# Shaping a minibinder against a SnoaL-like domain

A methionine sits among acidic residues on one helix of the target, a SnoaL-like domain-containing protein from Flavobacteriales. The starting design, a 91-residue minibinder, covers that methionine and reaches a nearby strand. All structures and binding effects here come from computation, not measurement.

Target sequence: MKNLVLYGALASAVLMACTSASDEAVPVTSPEDELVMTMTDWVQAYNDRDTATVGKAVVDSILVHAADGRHVWVTREGLNKFLIETPEFSWEPLSIEYAGTREGGREVIALQGQEKRKYPDGRVFDEILAEFFEWKDGRIVEVTQYSRKP

Starting binder: DEFDFEFDLDDLDEDEQRRQFRRLFEYYVRNEARLMRRHGGDPAATRAHIRDDPELSRRRLRAFRLIRQFFRRFGLDYAEQRRRRDEILAR

Predicted structure:
Amino acid sequence: MKNLVLYGALASAVLMACTSASDEAVPVTSPEDELVMTMTDWVQAYNDRDTATVGKAVVDSILVHAADGRHVWVTREGLNKFLIETPEFSWEPLSIEYAGTREGGREVIALQGQEKRKYPDGRVFDEILAEFFEWKDGRIVEVTQYSRKP
Amino acid sequence: DEFDFEFDLDDLDEDEQRRQFRRLFEYYVRNEARLMRRHGGDPAATRAHIRDDPELSRRRLRAFRLIRQFFRRFGLDYAEQRRRRDEILAR
């Protein structure tokens, strides 16, 4: 019997689309869920130092409202350099949720979790973060960051 | 050969819905792990493969959407999703 091969081969969209009349209550092509998945993949790519995936999803320069009150333009090049040169870092999500829209066609993802970093000079960063990522046309354009100590 | 999994979630009681969702989540996790092994454990190569295959990308989005619906329905967060994923992969 080859039933195990059938199960293994068929994590297919057909299985995923077999929900019934409630499909109308939760659209199969929900843009909100697609963006949440994109954000989830972006965080994983960030943790994997995958500069191609990370860089593709940001505009040339993103505005970051840092938890320390500074407003900093972070270029795609600078972000890539951070991913390459920072000895240790991890961003561990606790939640990733669609947080609505803003003016100008922006969609907001609320990312909550913990980021740890060890910089080349030995400084460490270990904070519980809430970050609001603003997306426009499939790319991150602006981030607002709040933090506290673990 | 597509797997045909016929049921109406609204016809299932909560215990059965949870059981079916656990089976779906396990298949999703193991399929992703299998693809990762095909790429020698390289996450970037695995993501590129998924991105460049429209059918695989569509299936993954649909699976993600259903899994996320279940986790919202039953109040489960990403930490719980990660814990369950790690348990599956440790078996």

Each trial makes one or more substitutions in the reference, meaning the best design so far. Substituted positions always belong to the binder.

## The target's N-terminal region

Problem: Y27, in binder helix 1, has no stable contact with the target. Does binding survive Y27F intact?

Solution: Yes, and it is predicted to improve. The binder shifts, and F27 rests against target L15 and T19. Losing the hydroxyl probably suits the ring to this largely nonpolar spot. Y27F joins the reference.

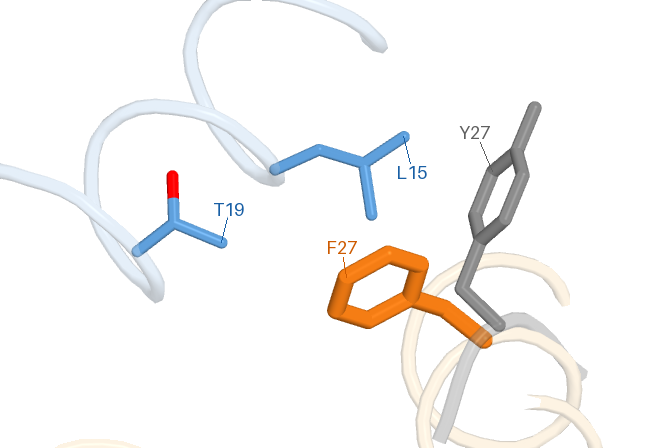
Y27F near target L15 and T19, with the old side chain gray, the new one orange and target residues blue. These views use one predicted model apiece and draw its polar contacts as dashes; some don't hold up in repeat predictions, and the text doesn't count them.

Problem: N31, also in helix 1, has no steady partner on the target. What does N31A do to binding?

Solution: It leaves predicted binding about unchanged. In a shifted pose, A31 touches target A13 and V14, and binder R47 packs against target D48. These additions apparently count for little, and the reference stands.

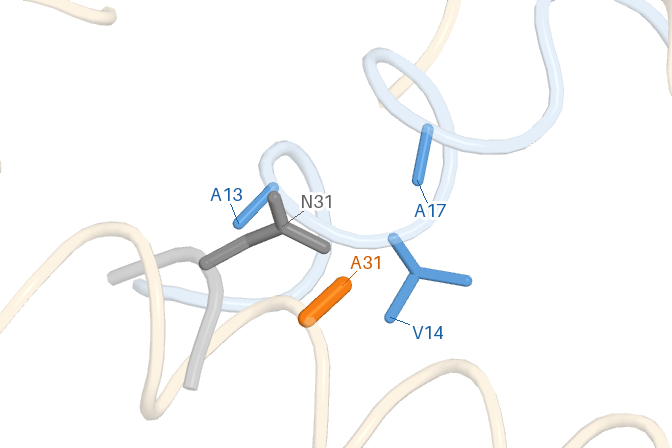
N31A with target A13, V14 and A17.

Problem: R62, in helix 3, lies against target V26. What happens to binding in the R62F variant?

Solution: It likely goes down. F62 meets target A13, V14 and A17 instead, the binder moves, and its R82 loses a hydrogen bond to the backbone of target P93. The new hydrophobic contact may come at the expense of the fit elsewhere. R62 stays.

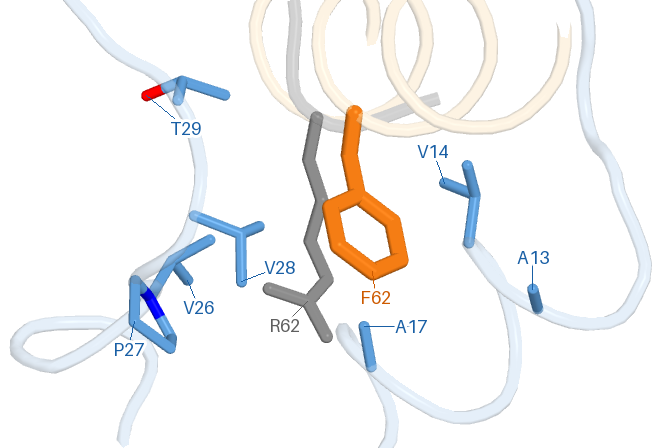
R62F with target A13, V14, A17 and V26 through T29.

## Helix 4 and the target strand

Problem: Y78, in helix 4, packs against target P93, L94 and I96. Is Y78L a neutral change for binding?

Solution: No, it is predicted to be beneficial. L78 keeps those partners, adds target S95 and forms a backbone-to-backbone hydrogen bond with target L94. As the pose adjusts, binder F64 reaches target T40 and binder R82 packs against target E92, although binder R68 loses its salt bridge to target D33. The smaller side chain plausibly lets the helix settle closer to the strand. Y78L is carried forward.

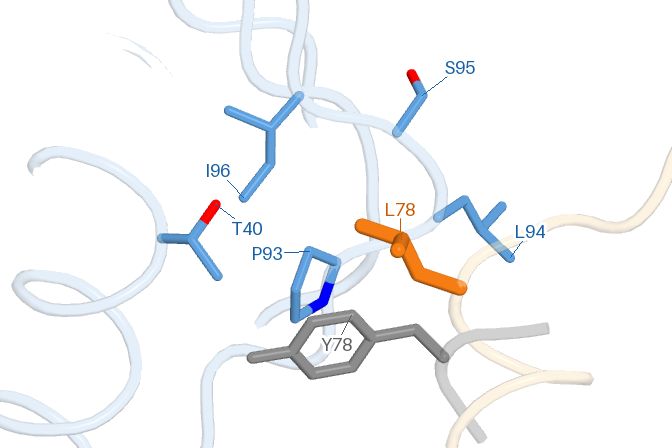
Y78L with target T40 and P93 through I96.

## Along helix 3

Problem: R38, in helix 1, has no lasting target contact, while R60, in helix 3, touches target L10 and M37 and forms a salt bridge with target D41. Does R38F+R60L improve or worsen binding?

Solution: It greatly worsens predicted binding, and no reliable pose emerges. Leucine cannot pair with an aspartate's charge, which makes R60L a suspect, but R38F could contribute. Neither is kept.

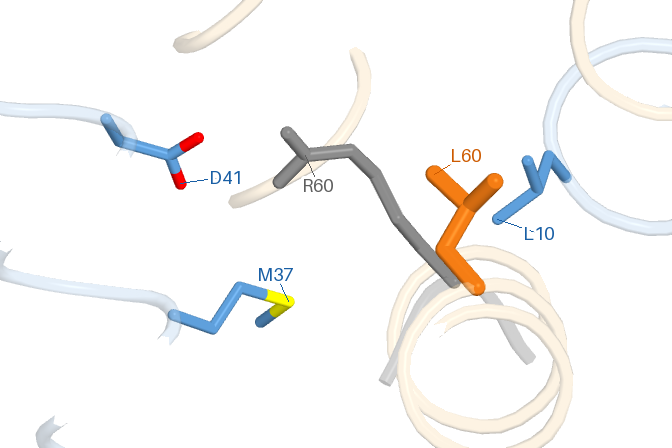
R60L with target L10, M37 and D41.

Problem: E55, in helix 3, makes no consistent contact. Will the target be bound less tightly after E55P?

Solution: Yes, much less tightly, by prediction. The pose shifts and P55 also has no partner, so contacts do not explain the loss. Proline lacks the backbone NH used in helical hydrogen bonds and may distort the binder. E55 remains.

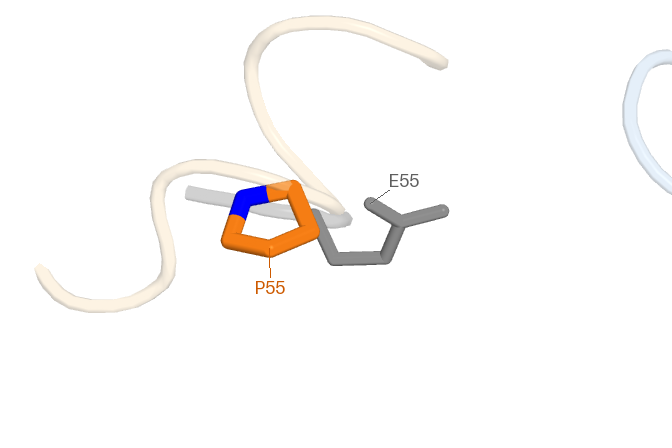
E55P, with no target residue close enough to draw.

Problem: R68, in helix 3, touches target V36, hydrogen-bonds to the backbone of target I96 and forms a salt bridge with target E97. Does binding survive R68E intact?

Solution: No, it is predicted to weaken sharply, leaving no trustworthy pose. Glutamate cannot donate that hydrogen bond and would probably repel target E97. The substitution is dropped.

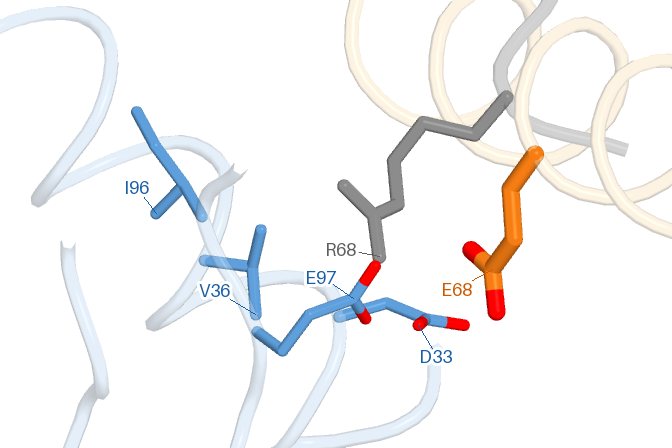
R68E with target D33, V36, I96 and E97.

Problem: The reference still has R68 against target V36, I96 and E97. How does R68F affect binding?

Solution: It severely impairs predicted binding, again without a dependable pose. Phenylalanine brings no negative charge, so repulsion alone cannot account for both results. The position seems to need arginine's positive charge and hydrogen-bond donors, and R68 stays.

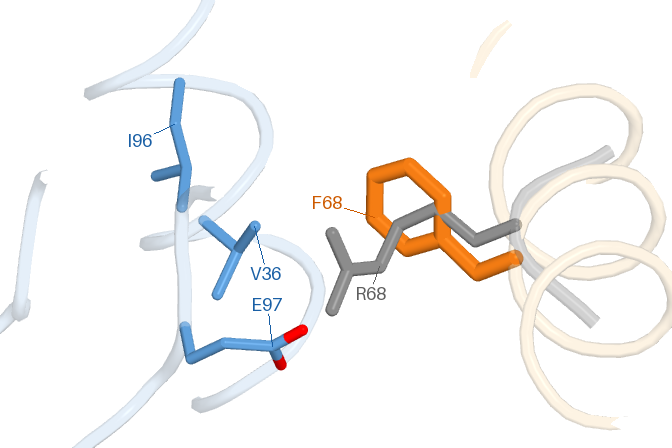
R68F with target V36, I96 and E97.

## The margins and centre of the interface

Problem: E32, in helix 1, has no steady target partner. What happens to binding in the E32Y variant?

Solution: It likely stays put. Y32 finds no partner either, which may be why it matters little. The pose shifts, and binder R82 stops packing against target E92 at no evident cost. The reference is unchanged.

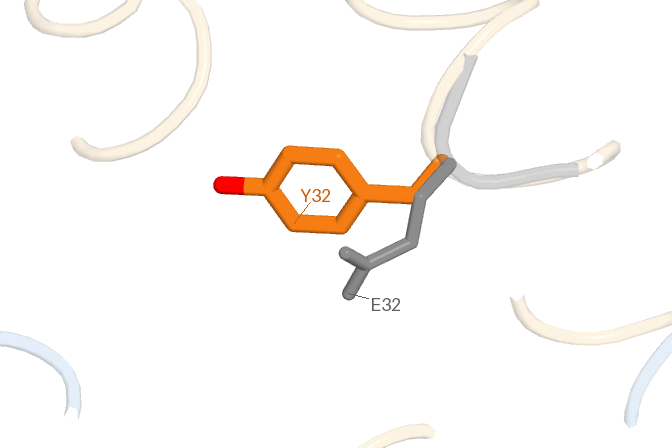
E32Y, with no target residue within drawing range.

Problem: F3, in the binder's N-terminal loop, has no stable target contact, while R72, in helix 3, forms a salt bridge with target E97. Is F3L+R72N neutral for binding?

Solution: No, it is modelled as detrimental. The binder shifts, and neither new residue engages the target. The lost salt bridge is a reasonable explanation, though an effect of F3L cannot be excluded. Both are set aside.

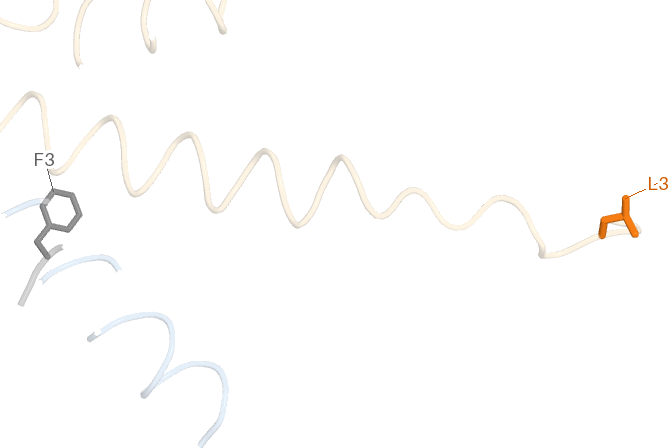
F3L, with no target residue near enough to show.

Problem: In helix 3, R60 contacts target L10, M37 and D41, and F64 covers target V36, M37 and T40. Does R60D+F64V improve or worsen binding?

Solution: It worsens predicted binding drastically, and the binder cannot be placed with confidence. Aspartate would face the like charge of target D41, and valine offers far less surface than phenylalanine. Either could be responsible, and neither is adopted.

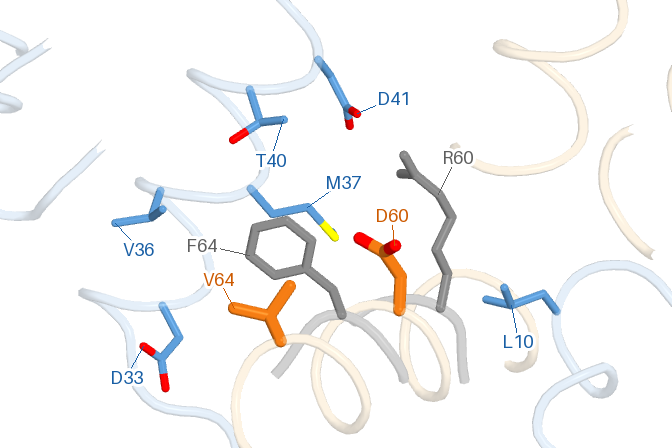
R60D+F64V with target L10, D33, V36, M37, T40 and D41.

Problem: R51, in helix 2, sits near the like charge of target K56, while R60 pairs with target D41 and touches target L10 and M37. Will the target be bound less tightly after R51D+R60W?

Solution: Yes, far less tightly in the prediction, with no reliable pose. Any relief of repulsion at position 51 fails to rescue the pair, which is discarded. Leucine, aspartate and tryptophan at position 60 all forfeit the salt bridge, suggesting a shared cause, but none is tested alone.

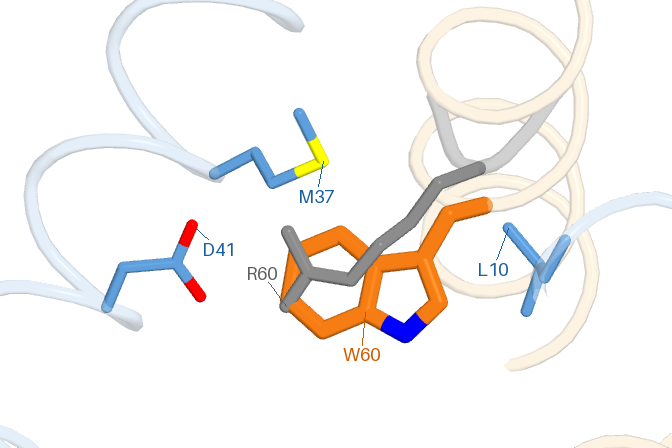
R60W with target L10, M37 and D41.

Problem: R84, in helix 4, has no persistent target contact. Does binding survive R84L intact?

Solution: Yes, predicted binding is about the same. The pose shifts, but L84 also stays unpaired, suggesting that this charge contributes little to the interface. The reference keeps R84.

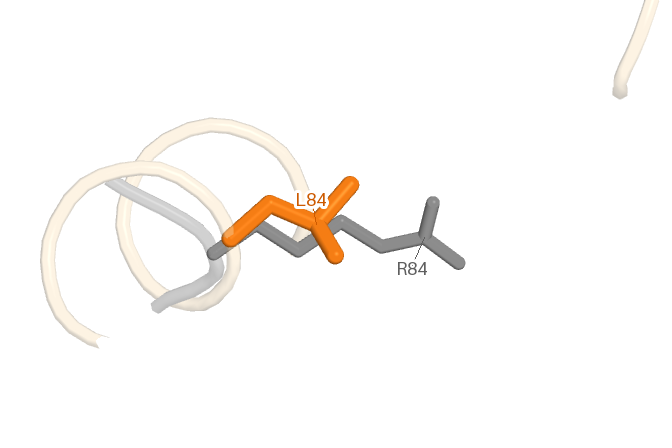
R84L, with no target residue close enough to appear.

Problem: R34, in helix 1, has no steady partner, while F64 spans target V36, M37 and T40. What does R34L+F64L do to binding?

Solution: It strongly impairs predicted binding. L34 makes no stable contact, and L64 retains only target M37. In the shifted pose, binder R65 gains target T29 but binder R60 loses its packing on target M37. As with valine, a smaller side chain at position 64 may cover too little of the target helix, though both are tested only in pairs. The variant is dropped.

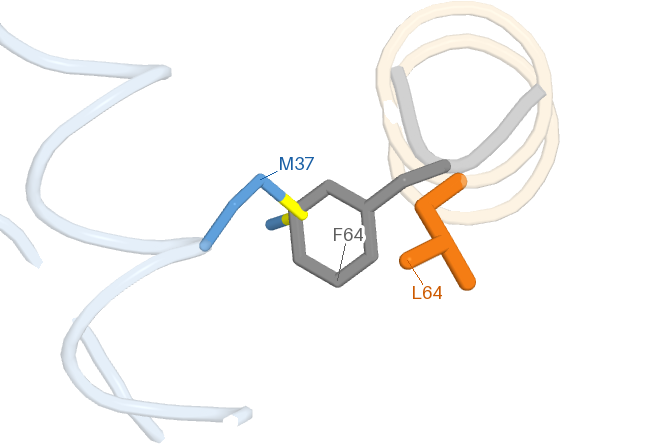
F64L with target M37.

Problem: Neither E2, in the N-terminal loop, nor L66, in helix 3, steadily touches the target. What happens to binding in the E2D+L66K variant?

Solution: It likely goes up. Both positions remain out of contact, while the pose shifts and binder R47 packs against target D48. That packing also appears with the neutral N31A, so contacts do not really explain the gain. Added positive charge might suit this acidic site, but neither substitution can be credited alone. Both enter the reference.

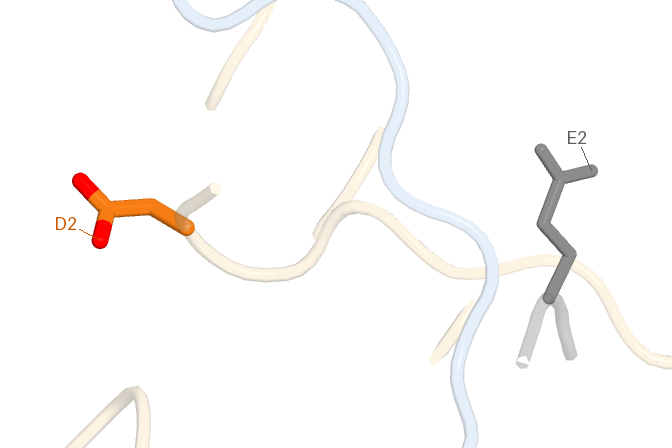
E2D, with no target residue in drawing range.

## Helix 4 at the strand's edge

Problem: R82, in helix 4, packs against target E92 and P93, with a salt bridge to the former and a hydrogen bond to the latter's backbone. Is R82H neutral for binding?

Solution: No, it is predicted to be highly detrimental. The binder adopts a different pose, in which H82 has no stable partner. Shorter and mostly uncharged, histidine probably cannot hold the strand as arginine does. R82 stays.

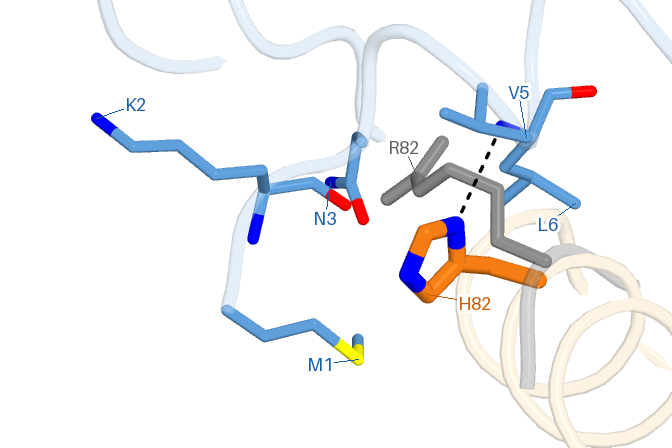
R82H with target M1, K2, N3, V5 and L6.

## What this target wants

The best design carries E2D+Y27F+L66K+Y78L. It is predicted to bind far better than the starting design, with a confidently modelled interface.

Final binder: DDFDFEFDLDDLDEDEQRRQFRRLFEFYVRNEARLMRRHGGDPAATRAHIRDDPELSRRRLRAFRKIRQFFRRFGLDLAEQRRRRDEILAR

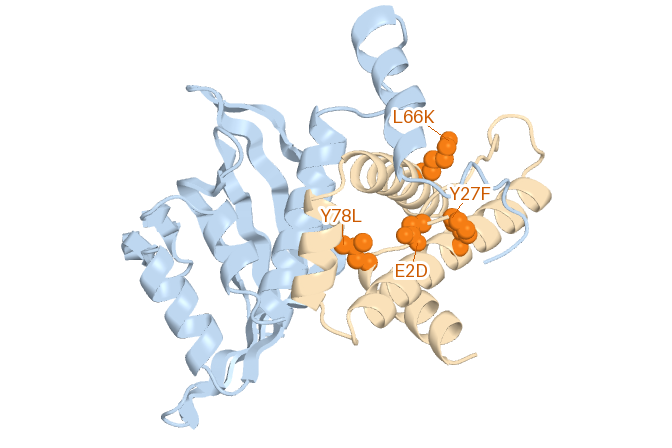
The final complex, with the target pale blue, the binder pale orange and side chains that differ from the start as orange spheres.

The predictions favor a hydrophobic centre ringed by arginines. Binder F64 supplies a broad ring over target V36, M37 and T40, beside binder L61. At binder position 78, leucine suits the target strand from P93 to I96 better than tyrosine. Phenylalanine is preferred to tyrosine at binder position 27, although its contacts do not persist in the final model.

The clearest charge preferences are for binder R68 at target E97 and binder R82 at target E92, each also hydrogen-bonding to the strand's backbone. Evidence for binder R60 at target D41 and binder R72 at target E97 comes only from paired substitutions. Binder R47 bridges target D48 and D50 but is untested.

The predictions argue against replacing these tested arginines, putting proline at binder position 55 or phenylalanine at 62, and probably against shrinking binder F64. Extra hydrophobic side chains at the margins, as at binder positions 32 and 84, bring no computed benefit.